The target is a bacterial DUF86 domain-containing protein, possibly just one domain of it.

Target sequence: MNIKLVGSYYTKIVKSLKYLNYTYQRVLQLPVDPTQMSDPEKEVWDGFVTRFARSSDLFLSKFVKAYVRADDPAFDGSFRDHLNRAEKLRLIDSVDPWLEIRELRNVLVHEYSDSDLKNIFEKMIRYTPMVLDLEKRLAHASQGF

Starting minibinder: MSFADILRSFRRFSAKVDDAADDDDDDDEERERLVEEAVSIKSSIVSFLENNGGTESEEVLLLLLEMLDALDDFLFDVEESR

A model of the two together, with the target as the first chain:
Amino acid sequence: MNIKLVGSYYTKIVKSLKYLNYTYQRVLQLPVDPTQMSDPEKEVWDGFVTRFARSSDLFLSKFVKAYVRADDPAFDGSFRDHLNRAEKLRLIDSVDPWLEIRELRNVLVHEYSDSDLKNIFEKMIRYTPMVLDLEKRLAHASQGF
Amino acid sequence: MSFADILRSFRRFSAKVDDAADDDDDDDEERERLVEEAVSIKSSIVSFLENNGGTESEEVLLLLLEMLDALDDFLFDVEESR
Repeated sequence: MNIKLVGSYYTKIVKSLKYLNYTYQRVLQLPVDPTQMSDPEKEVWDGFVTRFARSSDLFLSKFVKAYVRADDPAFDGSFRDHLNRAEKLRLIDSVDPWLEIRELRNVLVHEYSDSDLKNIFEKMIRYTPMVLDLEKRLAHASQGF
Repeated sequence: MSFADILRSFRRFSAKVDDAADDDDDDDEERERLVEEAVSIKSSIVSFLENNGGTESEEVLLLLLEMLDALDDFLFDVEESR
């Protein structure tokens, strides 16, 4: 049942957000430019990027899908259709930031120049507060009512 | 297999899982390939920890354990859907 999945994914998101917040506080004290990073600093950034992707993907690929289908079990559509419906249901304020967050996750599977990576890391830093806010935003939705 | 190789494999696996989740089209062959990939990555992580766990940073060790949790979540979700 999609309602039980919503609660299960909320729990996984909250756990992932604790890991994300831990590394977020650390990368705020580190260079964002890859050419300025030591090897230990790169390890912290690797963790941050991975946790950012994990948290955002649990939300975008799992929680949103379960939430929309719990509201309308006959709902059928693309990834973007699910986000549009989540906006109408007031789960998110706007689709466009979440589409950009999804695109930032693609950095993990492609090679980029140091200049491009710097820009990507800066964007991840700027979006992290919105991702961390999911714990509060989703708390009422996850109660299965 | 190095930590960097494991991390790359995990990231590529995770992207495939998310792309499959975004599509309602059931594909048993794709699902079984993903299960095999998850098991393979888990095996690499376990072997890495056995061979290198005493010499790696706490940051690397923590991230590897988180990756194991994520792989187990995927395998559990697949089993529940059968």

All structures and binding outcomes here are computed predictions, not measurements.

Now, when it comes to D77E, predicted binding gets better. Asp77, on the binder's third helix, forms a salt bridge with target Lys12. Glu77 keeps it and adds one to Lys62, probably because its extra methylene brings both lysines within reach. The gain comes even though binder Asp18 loses its salt bridge to target Arg105. This mutant becomes the best design so far.

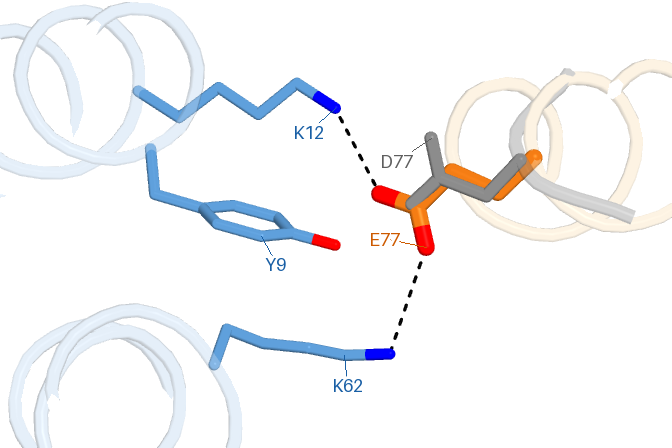
D77E near target Tyr9, Lys12 and Lys62, with the old side chain in gray, the new one in orange and target residues in blue. Throughout, dashed lines are the polar contacts of just the one model drawn; only those that persist from model to model count as bonds in the text.

With E59D, the binder is predicted to hold the target about as tightly as the best design so far. Glu59, also on helix 3, pairs with target Arg26 and rests against Val44. The shorter aspartate leaves Val44 but keeps the salt bridge, suggesting that charge matters more here than length. Glu59 stays.

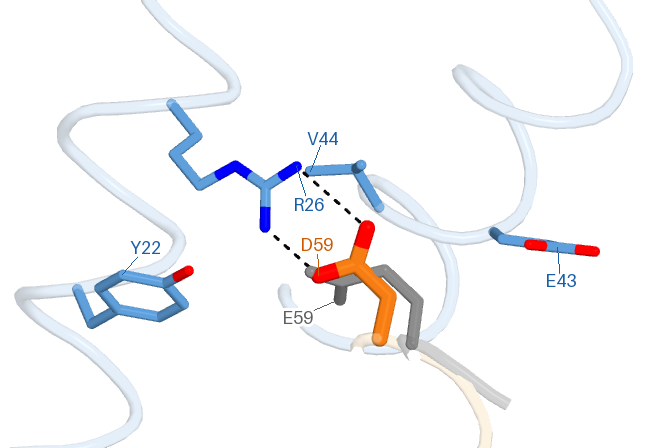
E59D with target Tyr22, Arg26, Glu43 and Val44.

The computed effect of A21L is unfavorable for binding. Ala21, on helix 1, makes a backbone hydrogen bond to target Lys65. Leucine keeps it and adds contact with Ser61 and Lys62. Nearby, binder Asp22 loses its hydrogen bond to Ser61, while Asp18 gains a salt bridge to target Arg102. The added bulk may disturb its neighbors in this setting, and the mutation is dropped.

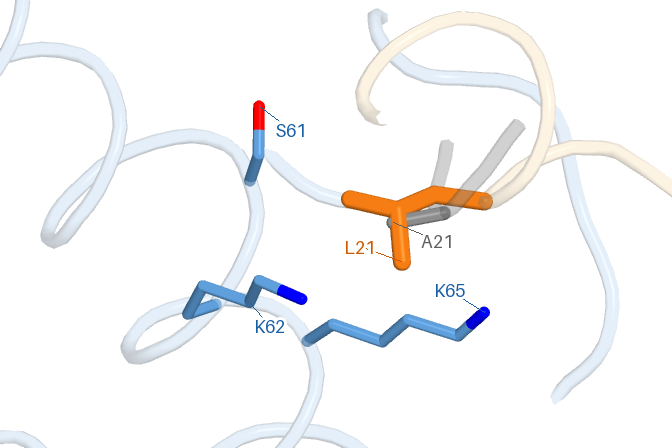
A21L with target Ser61, Lys62 and Lys65.

On the matter of L7N with D18R, both in helix 1, predicted binding suffers badly. Leu7 lies against target Asp46, whereas asparagine only grazes Asp46 and Thr50. Asp18 sits against Ser61 and the like-charged Asp57. Arginine still touches Asp57 but brings its positive charge close to target Arg105, and binder Glu59 slips off Val44. Repulsion or lost packing could each explain the drop, and neither mutation is kept.

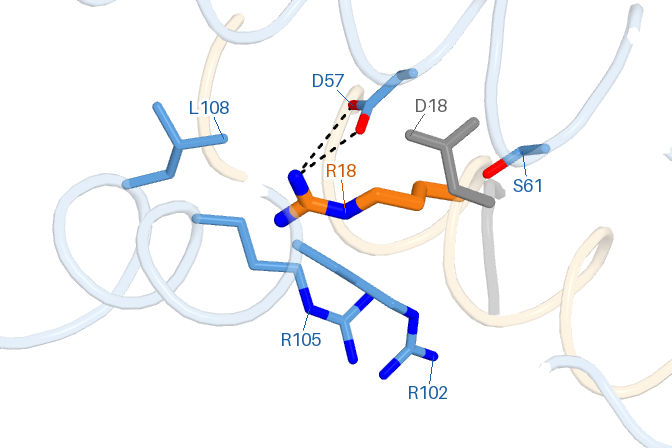
D18R with target Asp57, Ser61, Arg102, Arg105 and Leu108.

When it comes to R12K with L62I, modelled binding stays about where it was. Arg12 on helix 1 leans on target Val109, which lysine only brushes. On helix 3, Leu62 skims target Arg51, and isoleucine skims both Arg51 and Tyr19. These conservative swaps appear to fall at the margins of the interface, and the best design so far is unchanged.

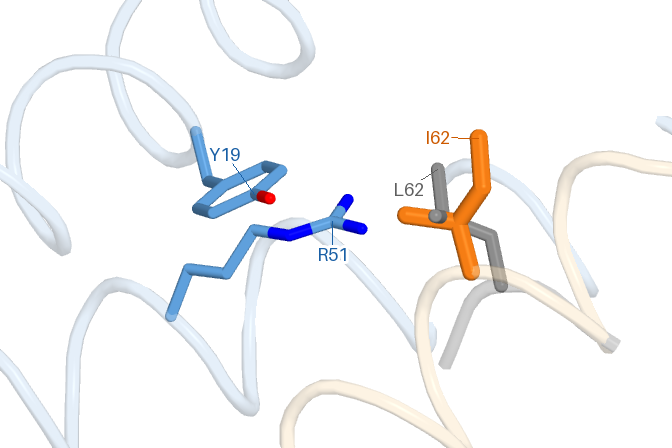
L62I with target Tyr19 and Arg51.

With F3Y and D22E, the binder is predicted to grip the target more tightly. Phe3, near the start of helix 1, has only a glancing contact with target Asp46, and tyrosine has no consistent contact at all. Glu22 preserves Asp22's hydrogen bond to Ser61, contact with Phe79 and salt bridge to Arg102, and fits more closely against Ser61. Binder Asp18 also regains target Arg105, and Ala21 now touches Lys62. The contacts point toward the longer acid, though the mutations are not tested apart. Both carry forward.

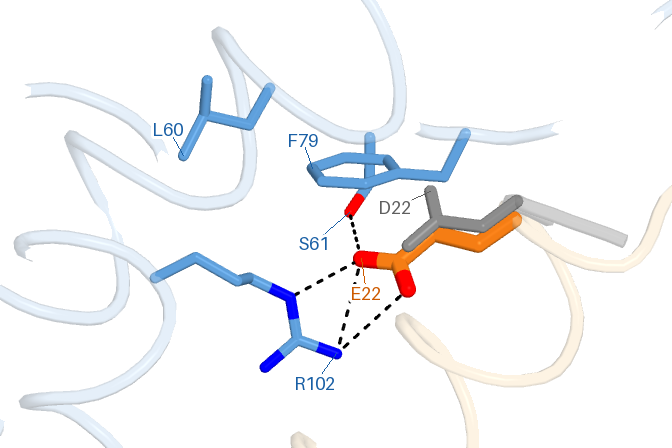
D22E with target Leu60, Ser61, Phe79 and Arg102.

For E59M with L63F, the predicted effect is strongly unfavorable. Met59 keeps the contact with target Val44 but cannot form the salt bridge to Arg26. Leu63 lies over target Gly47 and Thr50, and phenylalanine extends to Arg51 as well. Binder Ala15 gains contact with Arg105, but Ser57 and Val60 lose target Glu43, and Ala70 loses Arg54. The ring may be propping helix 3 away from the target, compounding the lost charge. The pair is discarded.

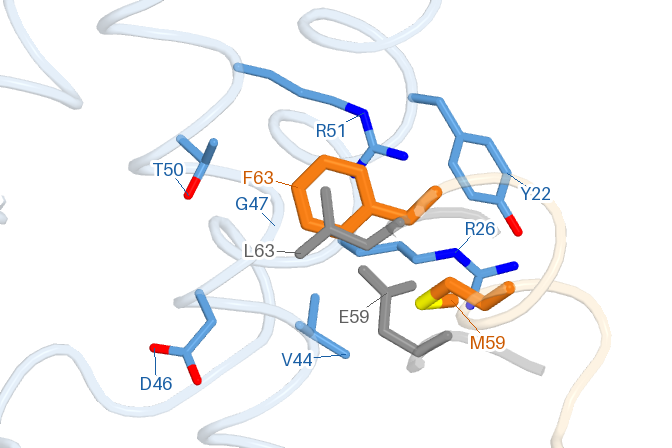
E59M and L63F with target Tyr22, Arg26, Val44, Asp46, Gly47, Thr50 and Arg51.

As for E66M, predicted binding suffers heavily. Glu66, midway along helix 3, sits against target Tyr19 and forms a salt bridge with Arg51. Methionine gives up both and touches Thr50 instead, and a new backbone hydrogen bond from binder Leu62 to Arg51 does not compensate. Because this mutation stands alone, it is good evidence for the glutamate, which probably balances Arg51's charge. Glu66 stays.

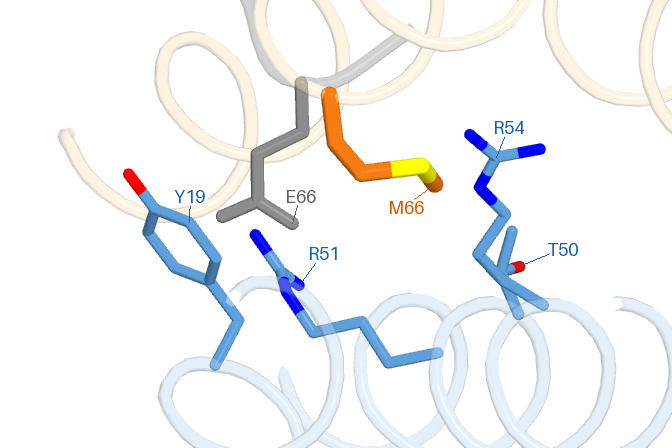
E66M with target Tyr19, Thr50, Arg51 and Arg54.

Now, with D73W and E77Y, predicted binding gets far worse. Asp73 touches target Lys12 and pairs with Arg54, while Glu77 pairs with Lys12 and Lys62. The mutant cannot be placed on the target with confidence, so its new contacts are unknown. Two bulky, uncharged aromatics plausibly make poor substitutes for acids facing this basic patch. Neither is kept.

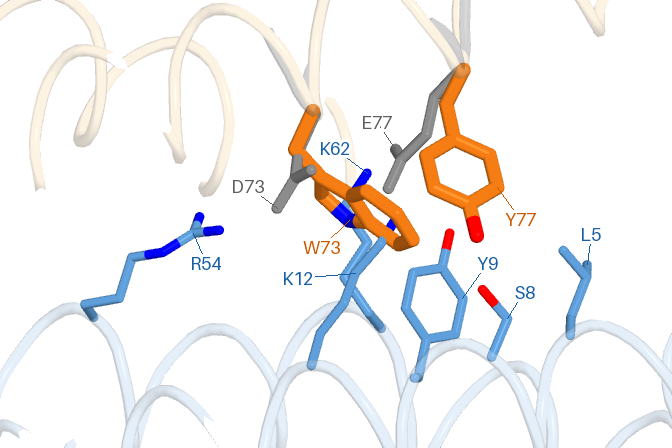
D73W and E77Y, laid onto the earlier design's pose, with target Leu5, Ser8, Tyr9, Lys12, Arg54 and Lys62.

Carrying E59K and D69E, the binder is expected to hold the target more loosely. Lys59 still touches target Val44 but loses the salt bridge to Arg26. Further along helix 3, Glu69 keeps Asp69's salt bridge to target Lys15 and lies closer against it, and binder Tyr3 gains a hydrogen bond to Asp46. The charge reversal is the likelier cause, given the earlier tolerance for aspartate at 59. Both mutations are dropped.

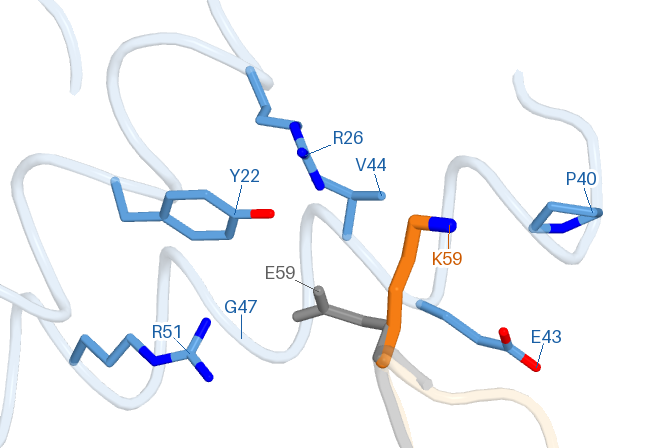
E59K with target Tyr22, Arg26, Pro40, Glu43, Val44, Gly47 and Arg51.

The computed effect of D18F with L62Q is favorable for binding. Asp18 pairs with target Arg105 but sits near the negative Asp57. Phenylalanine removes that repulsion and nestles among Asp57, Leu60, Ser61, Phe79, Arg102 and Arg105. A neutral ring should suit this site, where either charge meets a like-charged neighbor and Leu60 and Phe79 offer nonpolar surface. Gln62 merely skims target Tyr19 and Arg51, so Phe18 is the probable, though not isolated, source of the gain. The improvement comes despite binder Asp19 losing its salt bridge to Arg105, Ala21 its contact with Lys62, and Glu22 its hydrogen bond to Ser61. This mutant is now the best design so far.

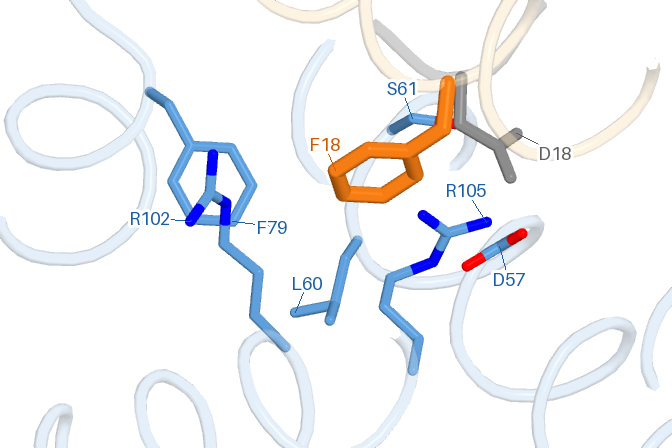
D18F with target Asp57, Leu60, Ser61, Phe79, Arg102 and Arg105.

On the matter of R12L with G54A, predicted binding is essentially unaffected. Arg12 by now only brushes target Val109, and leucine makes firmer contact. Loop position 54 stays clear of the target as glycine or alanine. Binder Asp19 gains a salt bridge to Arg102, while Glu56 drifts near the like-charged target Glu43. Position 12 again looks tolerant, and neither mutation is adopted.

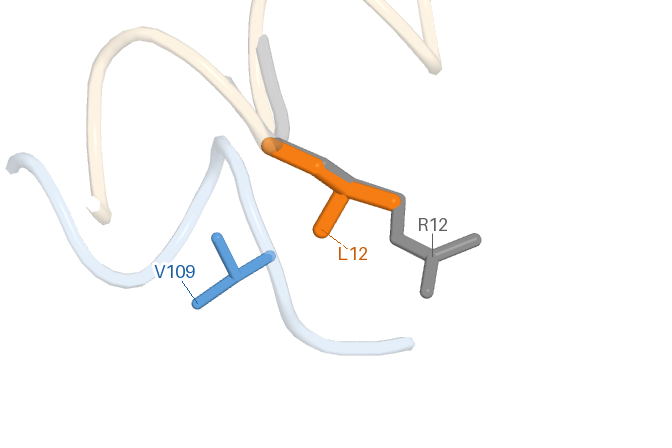
R12L with target Val109.

When it comes to E59D on this updated design, modelled binding stays about level. Aspartate gives up Glu59's packing against target Arg26 and Val44 but retains the salt bridge to Arg26. Binder Leu63 picks up target Asp46, and Glu56 approaches Glu43. Either acid seems to serve, and Glu59 remains.

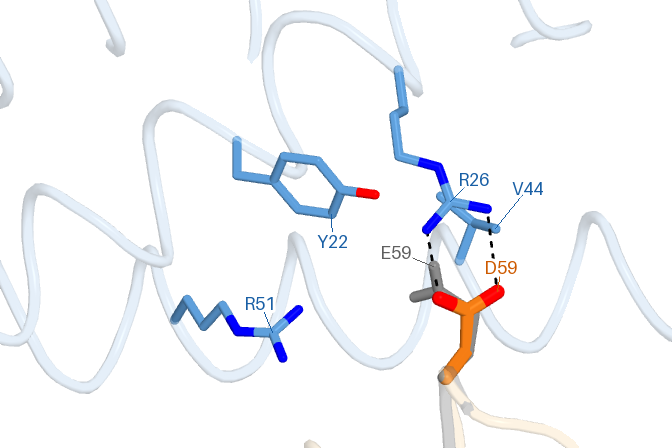
E59D with target Tyr22, Arg26, Val44 and Arg51.

With A70L and D73G, the binder is predicted to hold the target less tightly. Leu70 touches target Arg54 as alanine does, but Gly73 forfeits both the salt bridge to Arg54 and the contact with Lys12. Glycine also tends to destabilize helices. Binder Phe10 and Arg11 lose target Thr50, and Arg11 leaves Leu108, although Tyr3 gains a hydrogen bond to Asp46 and Glu59 meets Glu43. The missing acid is a plausible cause, but leucine's bulk may contribute. The pair is set aside.

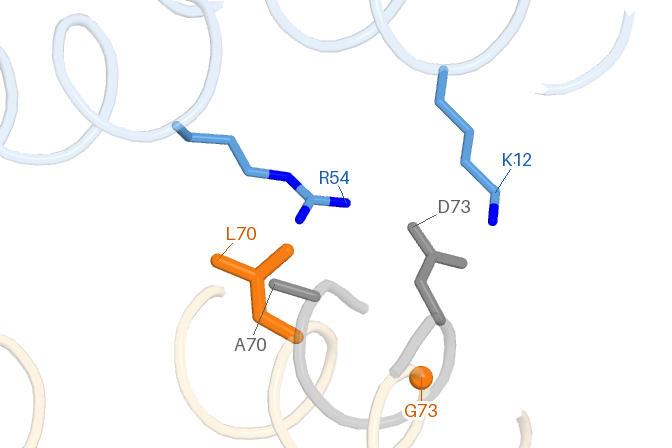
A70L and D73G with target Lys12 and Arg54.

For L63I with E77N, the computed effect is very unfavorable. The beta-branched Ile63 keeps target Gly47 but trades Thr50 for Arg51. Glu77, which lies against target Tyr9 and pairs with Lys12 and Lys62, becomes a shorter, neutral residue that hardly reaches Lys12. The lost salt bridges could explain much of the decline, although the change at 63 cannot be separated from them. Neither mutation is kept.

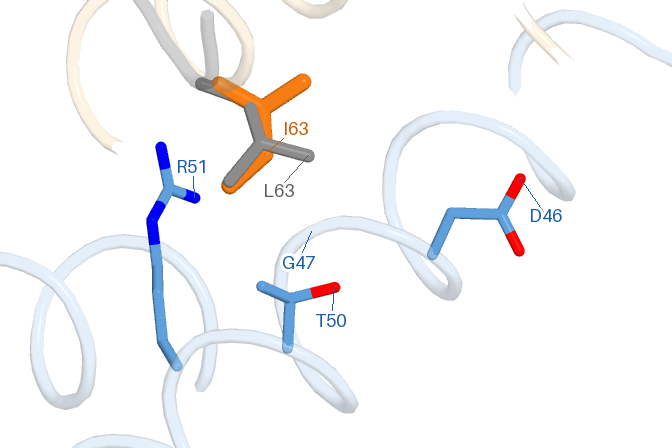
L63I with target Asp46, Gly47, Thr50 and Arg51.

As for D19Q with A21L, predicted binding is little changed. Neither Asp19 nor Gln19 engages the target consistently. Leu21 again keeps the backbone hydrogen bond to target Lys65 and adds Ser61 and Lys62. Binder Arg11 loses its hydrogen bonds to Asp46 and Thr50 and its contact with Leu108, while Leu63 gains Asp46. Leucine's earlier penalty does not recur, perhaps because residue 22 has already lost its hydrogen bond to Ser61, but the contacts do not settle this. The mutations are not adopted.

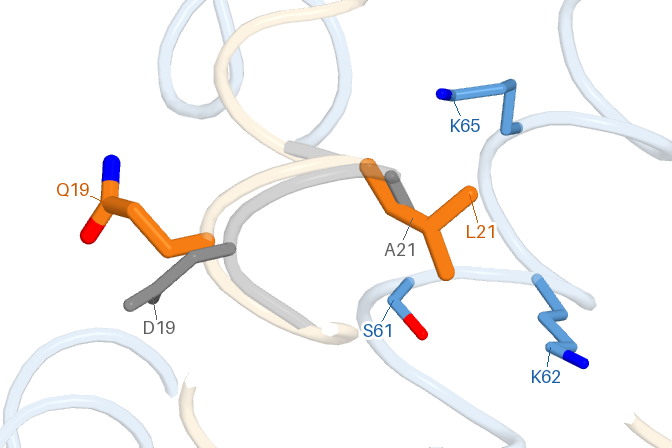
A21L and D19Q with target Ser61, Lys62 and Lys65.

The best design overall carries F3Y, D18F, D22E, L62Q and D77E. It is predicted to bind far better than the starting design, with a confidently modelled interface.

Final sequence: MSYADILRSFRRFSAKVFDAAEDDDDDDEERERLVEEAVSIKSSIVSFLENNGGTESEEVLQLLLEMLDALDDFLFEVEESR

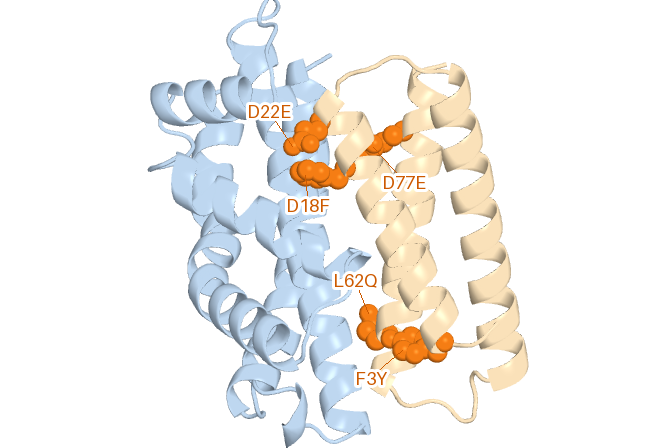
The final complex, with the target in pale blue, the binder in pale orange and side chains that differ from the start as orange spheres.

For this target, the predictions favor a row of acids along binder helix 3, facing the target's basic residues: either acid at 59 for Arg26, Glu66 for Arg51, Asp69 for Lys15, Asp73 for Arg54, and Glu77 for Lys12 and Lys62. The mutations tested singly make the clearest case for glutamate at 66 and 77. Between the acids, Leu63 covers target Gly47 and Thr50, and both mutants that replace it fare far worse, though each also removes an acid.

On helix 1, the predictions favor a neutral aromatic at 18 in the site lined by target Leu60, Phe79, Arg102 and Arg105, with Glu22 alongside to pair with Arg102. Binder Leu7 and Arg11 meet target Asp46, and Asp24 in the following loop pairs with Lys65 and Arg69, although the last two binder residues are never varied. Positions 12 and 62 appear tolerant, and leucine at 21 offers no advantage over alanine. The changes to avoid, on these predictions, are neutralizing or reversing the helix 3 acids, placing a charge at 18, and giving up a salt bridge there on helix 3 for extra bulk.